Researcher: The target is a BlaI/MecI/CopY family transcriptional regulator from a Planctomycetales bacterium: MVHGKEYAVEDVSKTEMEIMLVLWEREPTTVREIAQAVYGRHSQSLHATIKSLLERLIRKNFVTCDRTAHVHLFTAAIAKQSFVQAQIDRLAENVFEGNVGSVLLSMVEQIRLSKKDRATIEDILEKIK

The starting antibody Fv is: VH: EVQLQQSGPELVKPGASVKMSCKASGYTFTHYLMHWVKQKPGQGLEWIGYIYAGEGVTKYNEKFKGKATLTSDKSSSTAYMELSSLASEDSAVYYCARRKRLQGFAYWGQGTLVTVSA VL: NIMMTQSPSSLAVSAGEKVTMSCKSSQSLSQNPNINKFLAWYQQKPGQSPKLLIYWVSTRASGVPDRFTGSGSGTDFTLTISSVQAEDLAVYYCHQYGLSYTFGGGTKLEIK

The two are predicted to dock like this:
């Protein structure tokens, strides 16, 4: 099947998503930086938790790690747009029988859109006519 | 706009050291690696190493350990490379470069020419 | 460390001809998640800094014309120029940019 499948289509936890957001704002990051960004602090228990989550993301091919430096450096291995597409596809398959249009409709109907979001959506719809 | 401005050319004698700079602008300096690349005249590109200014982390190509030293100054957003014990094989253009998210090196400095001459 | 080998070392073609050049890695890039698809191509015109052409094996960088196409997988990668133009006179480098950051030796393209 064709979804740009250089990476696994897998579910991610809320905290894994927060880690990916940090990685997309930097290149690279450390566990200390992620702890500070996600939890506002750093501790040995947070270090272990974040490292475990990063290993899960590495197994999913969403993150790479350079272990040859004395501090491990983590980098996103998937573009934000590709990651979002994969999550939309997974939601469509699991909830909407593969219908991406139904995912989009559900999002529009069930979330509160800002004026900027609505303008963006209207512009996109005009362009695809 | 991301810009990498390198220091000017250096003419140096064998056995001396030289320190060159790469001043970054248009992005948060401490959030990205700065890479260094060597190119001898008429020859290919050779990766030297990187520095991560945010945490002070360096990594070197094994070939350049002991030859190149990478440092940075966060307050001036400037990366430095020092080459020691210069010899004729160190005559080259040296580039700084930055990777753009999941892409290769999208941003390059203009290069610093080092000429080692007896 | 991953070695990158390019071939040919040089070639000359007429404007409008199709050009294909090869880059081979010493290890499969697809079997290591830390380097998977981290393969780029650069163009370096005389007297200039390198310019990113292709990243992620086959994605064109911004502003790169459609005539440049990257392809390949595993250990074998190809840059193709579908119709060579005079301004394509350059040396072309492949680059593994995940862990070891190794460049290929380059392929020099000349226009007859």
């Amino acid at each position: 099947m064709v979804h740009g499948k250089e990476y696994a289509v897998e579910d991610v936890s809320k905290t894994e998503m927060e880690i990916m957001l940090v990685l997309w704002e930097r290149e690279p990051t450390t566990v200390r930086e992620i702890a500070q960004a996600v939890y506002g602090r750093h501790s040995q228990s947070l270090h272990a938790t974040i490292k475990s989550l990063l290993e899960r993301l590495i197994r999913k091919n969403f993150v790479t790690c350079d272990r040859t430096a004395h501090v491990h450096l983590f980098t996103a291995a998937i573009a934000k747009q590709s990651f979002v597409q994969a999550q939309i596809d997974r939601l469509a398959e699991n909830v909407f029988e593969g219908n991406v249009g139904s995912v989009l409709l559900s999002m529009v109907e069930q979330i509160r859109l800002s004026k900027k979001d609505r303008a963006t959506i209207e512009d996109i719809l005009e362009k695809i006519k | 706009e991301v810009q990498l401005q390198q220091s000017g050319p250096e003419l140096v004698k064998p056995g001396a050291s030289v320190k060159m700079s790469c001043k970054a602008s248009g992005y948060t300096f401490t959030h990205y690696l700065m890479h260094w690349v060597k190119q001898k005249p008429g020859q290919g590109l050779e990766w030297i190493g990187y520095i991560y200014a945010g945490e002070g982390v360096t990594k070197y190509n094994e070939k350049f350990k002991g030859k190149a030293t990478l440092t940075s100054d966060k307050s001036s957003s400037t990366a430095y490379m020092e080459l020691s014990s210069l010899a004729s094989e160190d005559s080259a253009v040296y580039y700084c470069a930055r990777r753009k998210r999941l892409q290769g090196f999208a941003y390059w400095g203009q290069g610093t020419l080092v000429t080692v001459s007896a | 460390n991953i070695m990158m080998t390019q071939s040919p070392s040089s070639l000359a073609v007429s404007a409008g001809e199709k050009v294909t050049m090869s880059c081979k890695s010493s290890q499969s890039l697809s079997q290591n998640p830390n380097i998977n698809k981290f393969l780029a191509w650069y163009q370096q015109k005389p007297g200039q800094s390198p310019k990113l052409l292709i990243y992620w094996v086959s994605t064109r960088a911004s502003g790169v014309p459609d005539r440049f196409t990257g392809s390949g997988s595993g250990t074998d990668f190809t840059l193709t120029i579908s119709s060579v133009q005079a301004e394509d006179l350059a040396v072309y480098y492949c680059h593994q940019y995940g862990l070891s950051y190794t460049f290929g030796g380059g392929t020099k393209l000349e226009i007859k």

Modeller: Every structure and binding outcome here is computed, not measured.

Researcher: Numbering each chain sequentially, the first step is heavy Y50E with Y52D. Is it expected to keep, gain or lose binding?

Modeller: It is likely to lose a lot, with no reliable pose. In CDR-H2, heavy Y50 hydrogen-bonds to target D66, Y52 to target E33, and both touch target L73. The replacements probably lose that packing and set acid against acid.

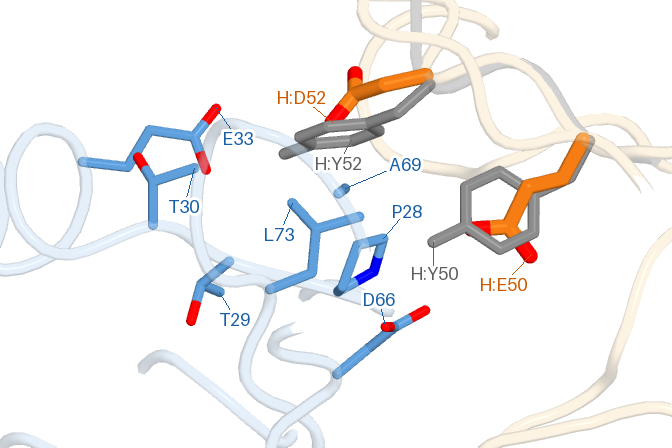
Heavy Y50E and Y52D laid onto the earlier pose near target E33, D66 and L73, with old side chains gray, new ones orange and target residues blue. In every panel, a dashed line is a polar contact in that particular model; the description keeps to bonds found in a majority of the models.

Researcher: Does heavy L33H with Y52N hold on as well as before?

Modeller: No, it is predicted to hold far less well, and its placement is uncertain. Heavy L33, in CDR-H1, and Y52 both lie against target P28, which may favor their nonpolar surfaces over these polar replacements.

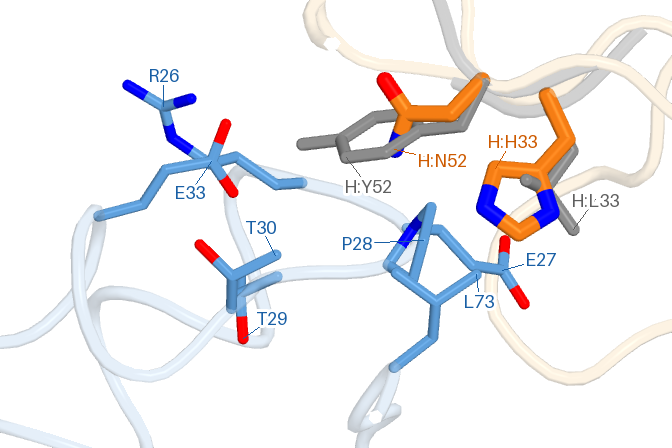
Heavy L33H and Y52N on the earlier pose, near target E27, P28 and E33.

Researcher: With heavy Y32F and R101Q, does the binder become less sticky?

Modeller: No, it is modelled as stickier and becomes the reference. Heavy F32, in CDR-H1, touches target R26 as well as E27. In CDR-H3, heavy Q101 keeps the hydrogen bond to target W24's backbone and packs against W24 instead of E25. Heavy 101 and L102 both lose backbone bonds to target E27, so the contacts don't clearly explain the gain.

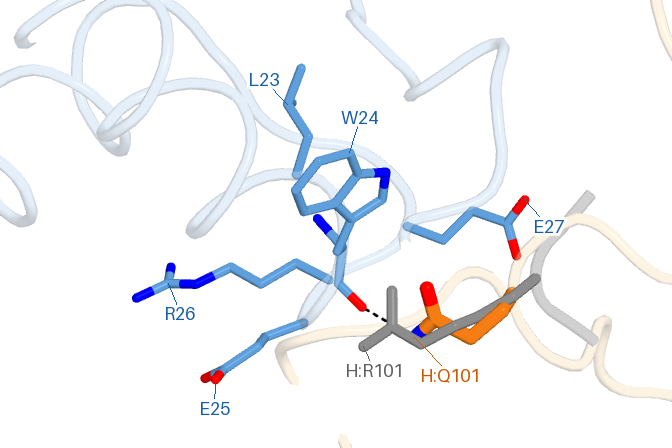
Heavy R101Q beside target W24, E25 and E27.

Researcher: True or false: heavy Y52M with light K37Y changes binding very little.

Modeller: False; predicted binding deteriorates. Heavy M52 touches only target T30, giving up tyrosine's packing and its hydrogen bonds to target P28 and E33. Heavy H31 and L33 also lose their backbone bonds to target E27. Light Y37, in CDR-L1, newly reaches the target's histidine H3, apparently too little to compensate.

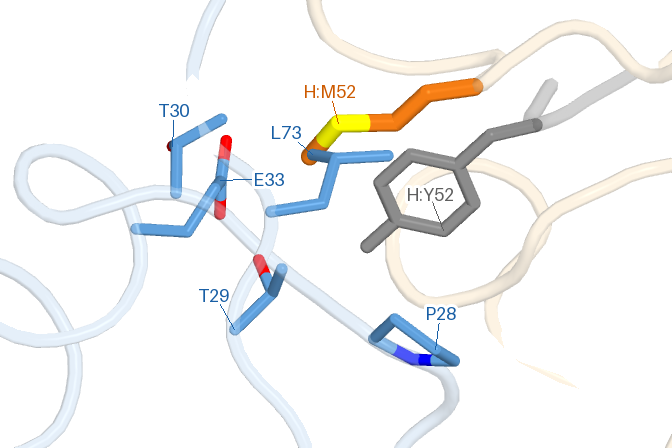
Heavy Y52M near target P28, T30 and E33.

Researcher: I need something at least as good as the reference. Does heavy G54I with light N34K clear that bar?

Modeller: No, the prediction falls far short, without a settled pose. Heavy G54, in CDR-H2, only grazes target E33, where a bulky hydrophobic group may fit poorly. Light N34, in CDR-L1, has no stable contact in the reference, so lysine's effect is unclear.

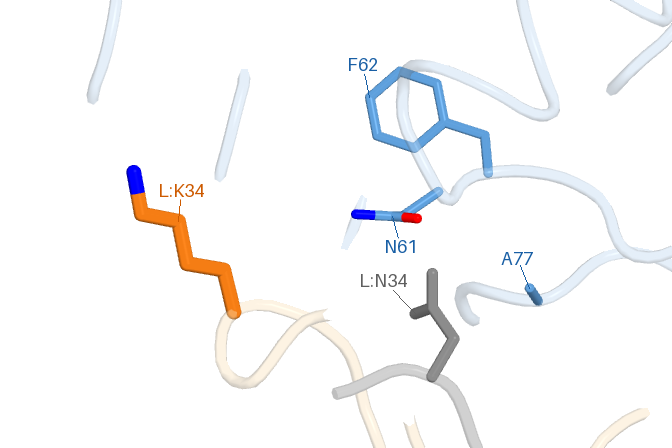
Light N34K on the earlier pose, near target N61, F62 and A77.

Researcher: Should heavy Q101R with L102H keep, gain or lose binding?

Modeller: Expect a large loss, with no dependable pose. Arginine at heavy 101 is compatible with the starting interface, so suspicion falls on histidine. Heavy L102 nestles against target A76, A77, I78 and A79, a nonpolar stretch that probably suits leucine better.

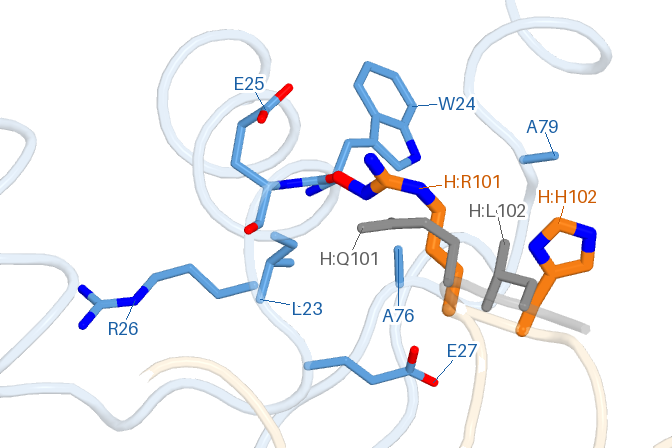
Heavy Q101R and L102H near target W24, E27, A76 and A79.

Researcher: Does heavy F32Y with Q101K hold on as well as the reference?

Modeller: No, its predicted hold is weaker. Heavy K101 keeps the bond to target W24's backbone and gains one to E27, but stops packing against W24. Heavy Y32 loses touch with target R26, and heavy L102 with target A76. The reduced packing may outweigh the added bond.

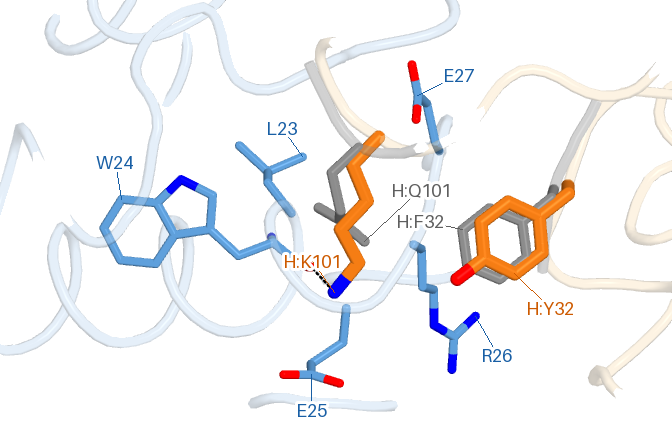
Heavy F32Y and Q101K near target W24, R26 and E27.

Researcher: Is the binder less sticky with heavy Y50S and light W56R?

Modeller: Yes, much less in the prediction, which cannot place it confidently. Serine is probably too short to replace heavy Y50 against target D66 and L73. In CDR-L2, arginine brings charge where light W56 covers target A79. Either could be responsible.

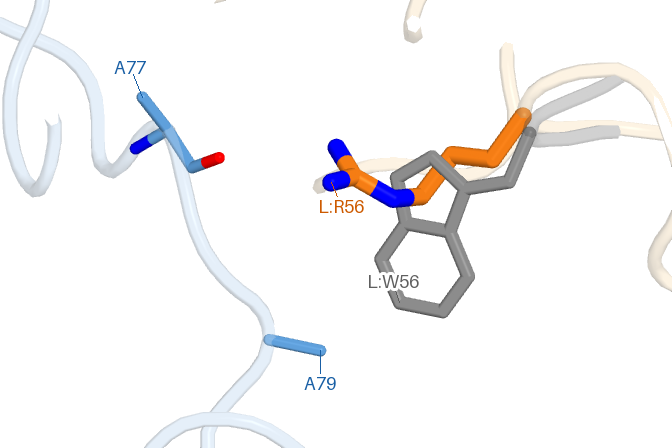
Light W56R on the earlier pose, near target A77 and A79.

Researcher: True or false: heavy K59D with L102N makes little difference.

Modeller: False; computed binding deteriorates sharply, leaving no trustworthy pose. Heavy K59, just past the CDR-H2 tip, forms a salt bridge with target D66 and a hydrogen bond with T68. Aspartate would repel D66, while heavy N102 would put a polar amide against the target's nonpolar A76–A79 stretch.

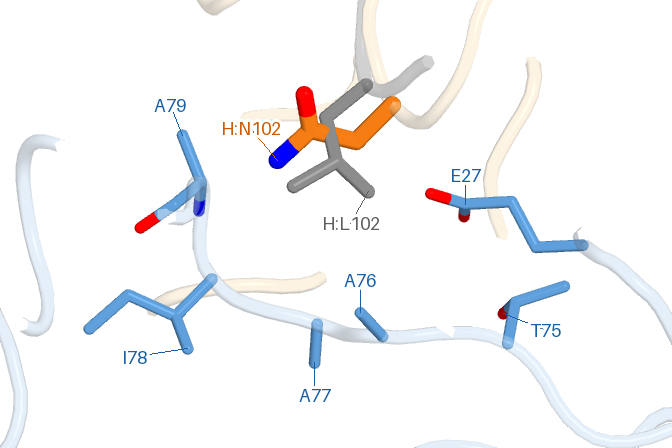
Heavy L102N beside target E27 and A76–A79.

Researcher: Does heavy G54S with light F38P at least match the reference?

Modeller: Yes, it is predicted to surpass it, and takes its place. Heavy S54 turns a glancing contact with target E33 into a hydrogen bond, while light P38, in CDR-L1, gives up phenylalanine's contact with target A77. The pose shifts: heavy Q101 and L102 gain backbone bonds to target E27, and heavy E55 loses its bond to target T30. Neither mutation can be credited alone.

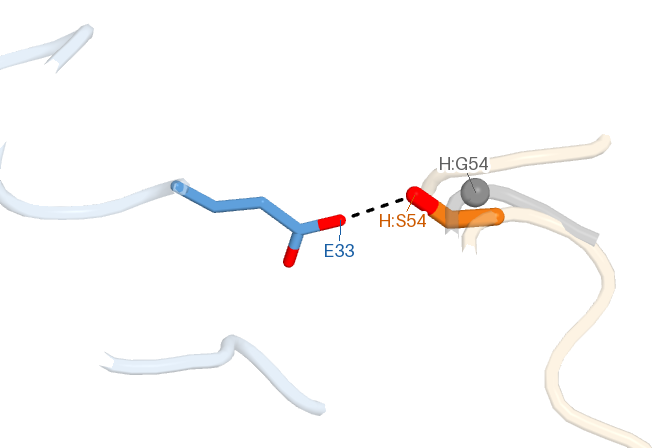
Heavy G54S beside target E33.

Researcher: What do you expect from heavy L33F with L102W: a gain, a loss or no change?

Modeller: Likely a large loss, with no convincing pose. Both leucines bond to target E27 through their backbones, with heavy L33 against target P28 and heavy L102 against target A76–A79. Larger rings may crowd those bonds apart, so being hydrophobic seems insufficient.

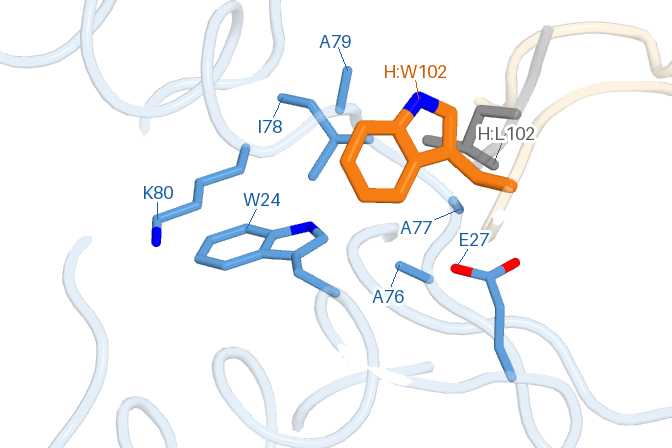
Heavy L102W near target W24, E27 and A76–A79.

Researcher: Does heavy H31E with Y52A hold on equally well?

Modeller: No, the modelled hold is far weaker and the pose unresolved. Heavy H31, in CDR-H1, rests on target R26. Glutamate might pair with that arginine, but target E25 and E27 are close. Alanine at heavy 52 removes the ring and hydroxyl that engage target P28, E33 and L73.

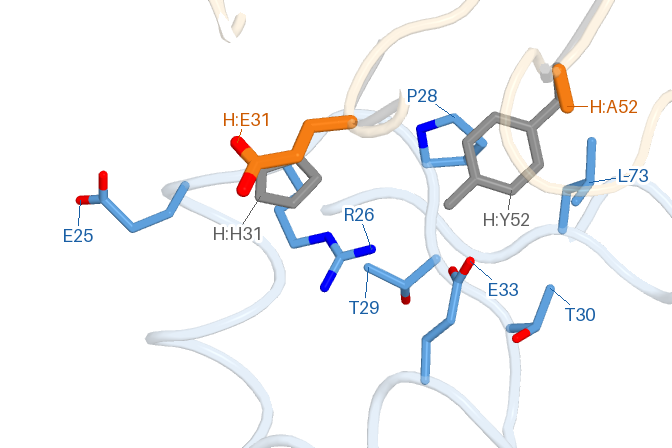
Heavy H31E and Y52A on the earlier pose, near target R26, P28 and E33.

Researcher: Do heavy Y52E and light P33V make it less sticky?

Modeller: Yes, far less by prediction, again without a firm pose. Light P33, in CDR-L1, touches target Y7, and valine's effect is unknown. Heavy E52 would face the like charge of target E33. Every replacement of heavy Y52 fares worse, which implicates it, though each has a partner mutation.

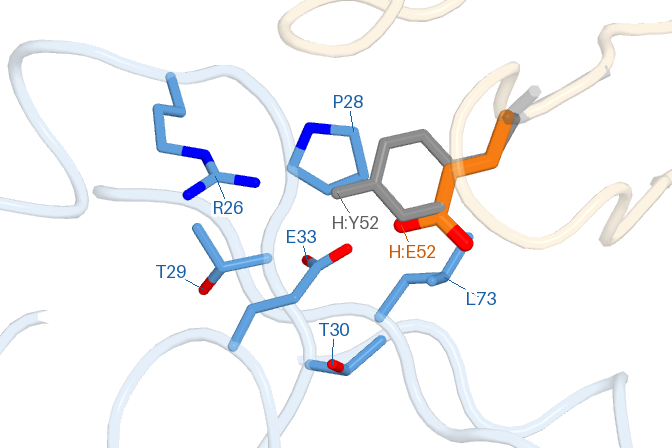
Heavy Y52E on the earlier pose, near target P28, E33 and L73.

Researcher: True or false: heavy F32Y with light P33I barely changes binding.

Modeller: False; predicted binding improves, making this the reference. Heavy Y32 adds a hydrogen bond to target E25's backbone and contact with R26. Light I33 packs against target N61 and T64 instead of Y7, and light I35 gains a backbone bond to target A77, although heavy L102 loses contact with A77. Removing proline may let the light loop settle differently. Since heavy F32Y also appears in a losing pair, its value may depend on context.

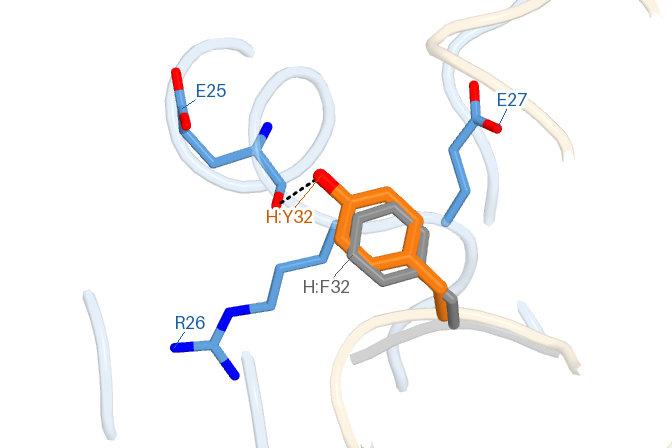
Heavy F32Y beside target E25, R26 and E27.

Researcher: Is heavy H31K with Y32F at least as good as that reference?

Modeller: Yes, it roughly matches it in the prediction, so the reference stays. Heavy K31 keeps histidine's contact with target R26 and backbone bond to E27. Heavy F32 loses the bond to target E25, perhaps offset by new bonds from heavy T30 and Y52 to target R26.

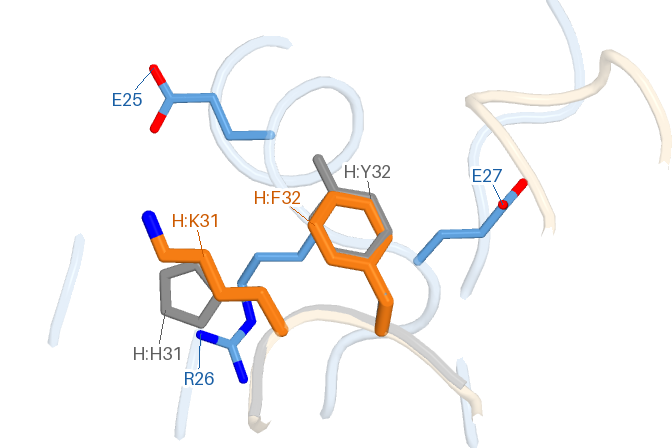
Heavy H31K and Y32F beside target E25, R26 and E27.

Researcher: Which design is best overall?

Modeller: The one carrying heavy G54S and R101Q with light P33I and F38P, heavy 32 having returned to tyrosine. It is predicted to bind far better than the start, with moderate confidence in the interface.

Its sequence is: VH: EVQLQQSGPELVKPGASVKMSCKASGYTFTHYLMHWVKQKPGQGLEWIGYIYASEGVTKYNEKFKGKATLTSDKSSSTAYMELSSLASEDSAVYYCARRKQLQGFAYWGQGTLVTVSA VL: NIMMTQSPSSLAVSAGEKVTMSCKSSQSLSQNININKPLAWYQQKPGQSPKLLIYWVSTRASGVPDRFTGSGSGTDFTLTISSVQAEDLAVYYCHQYGLSYTFGGGTKLEIK

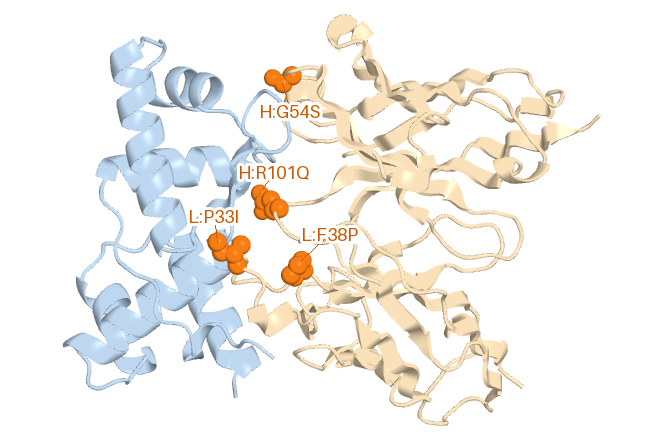
The final complex, with the target pale blue, the binder pale orange and side chains differing from the start as orange spheres.

Researcher: What does this target want from a binder?

Modeller: The predictions favor surrounding target E27 with backbone bonds from heavy 31, 33, 101 and 102, plus a salt bridge from heavy R99. They favor leucines at heavy 33 and 102, either tyrosine or phenylalanine at heavy 32, and glutamine at heavy 101.

Target E33 and D66 appear to want hydrogen-bond donors and positive charge: heavy Y50, Y52, S54 and K59, with Y52's ring also covering target P28 and L73. On the light chain, I33, I35 and W56 supply nonpolar packing, against target T64, I78 and A79 respectively.

Since the mutations come in pairs, individual preferences are inferences. They argue against acids at heavy 50, 52 and 59, losing either CDR-H2 tyrosine, bulk at heavy 54, and polar or oversized replacements for the two leucines.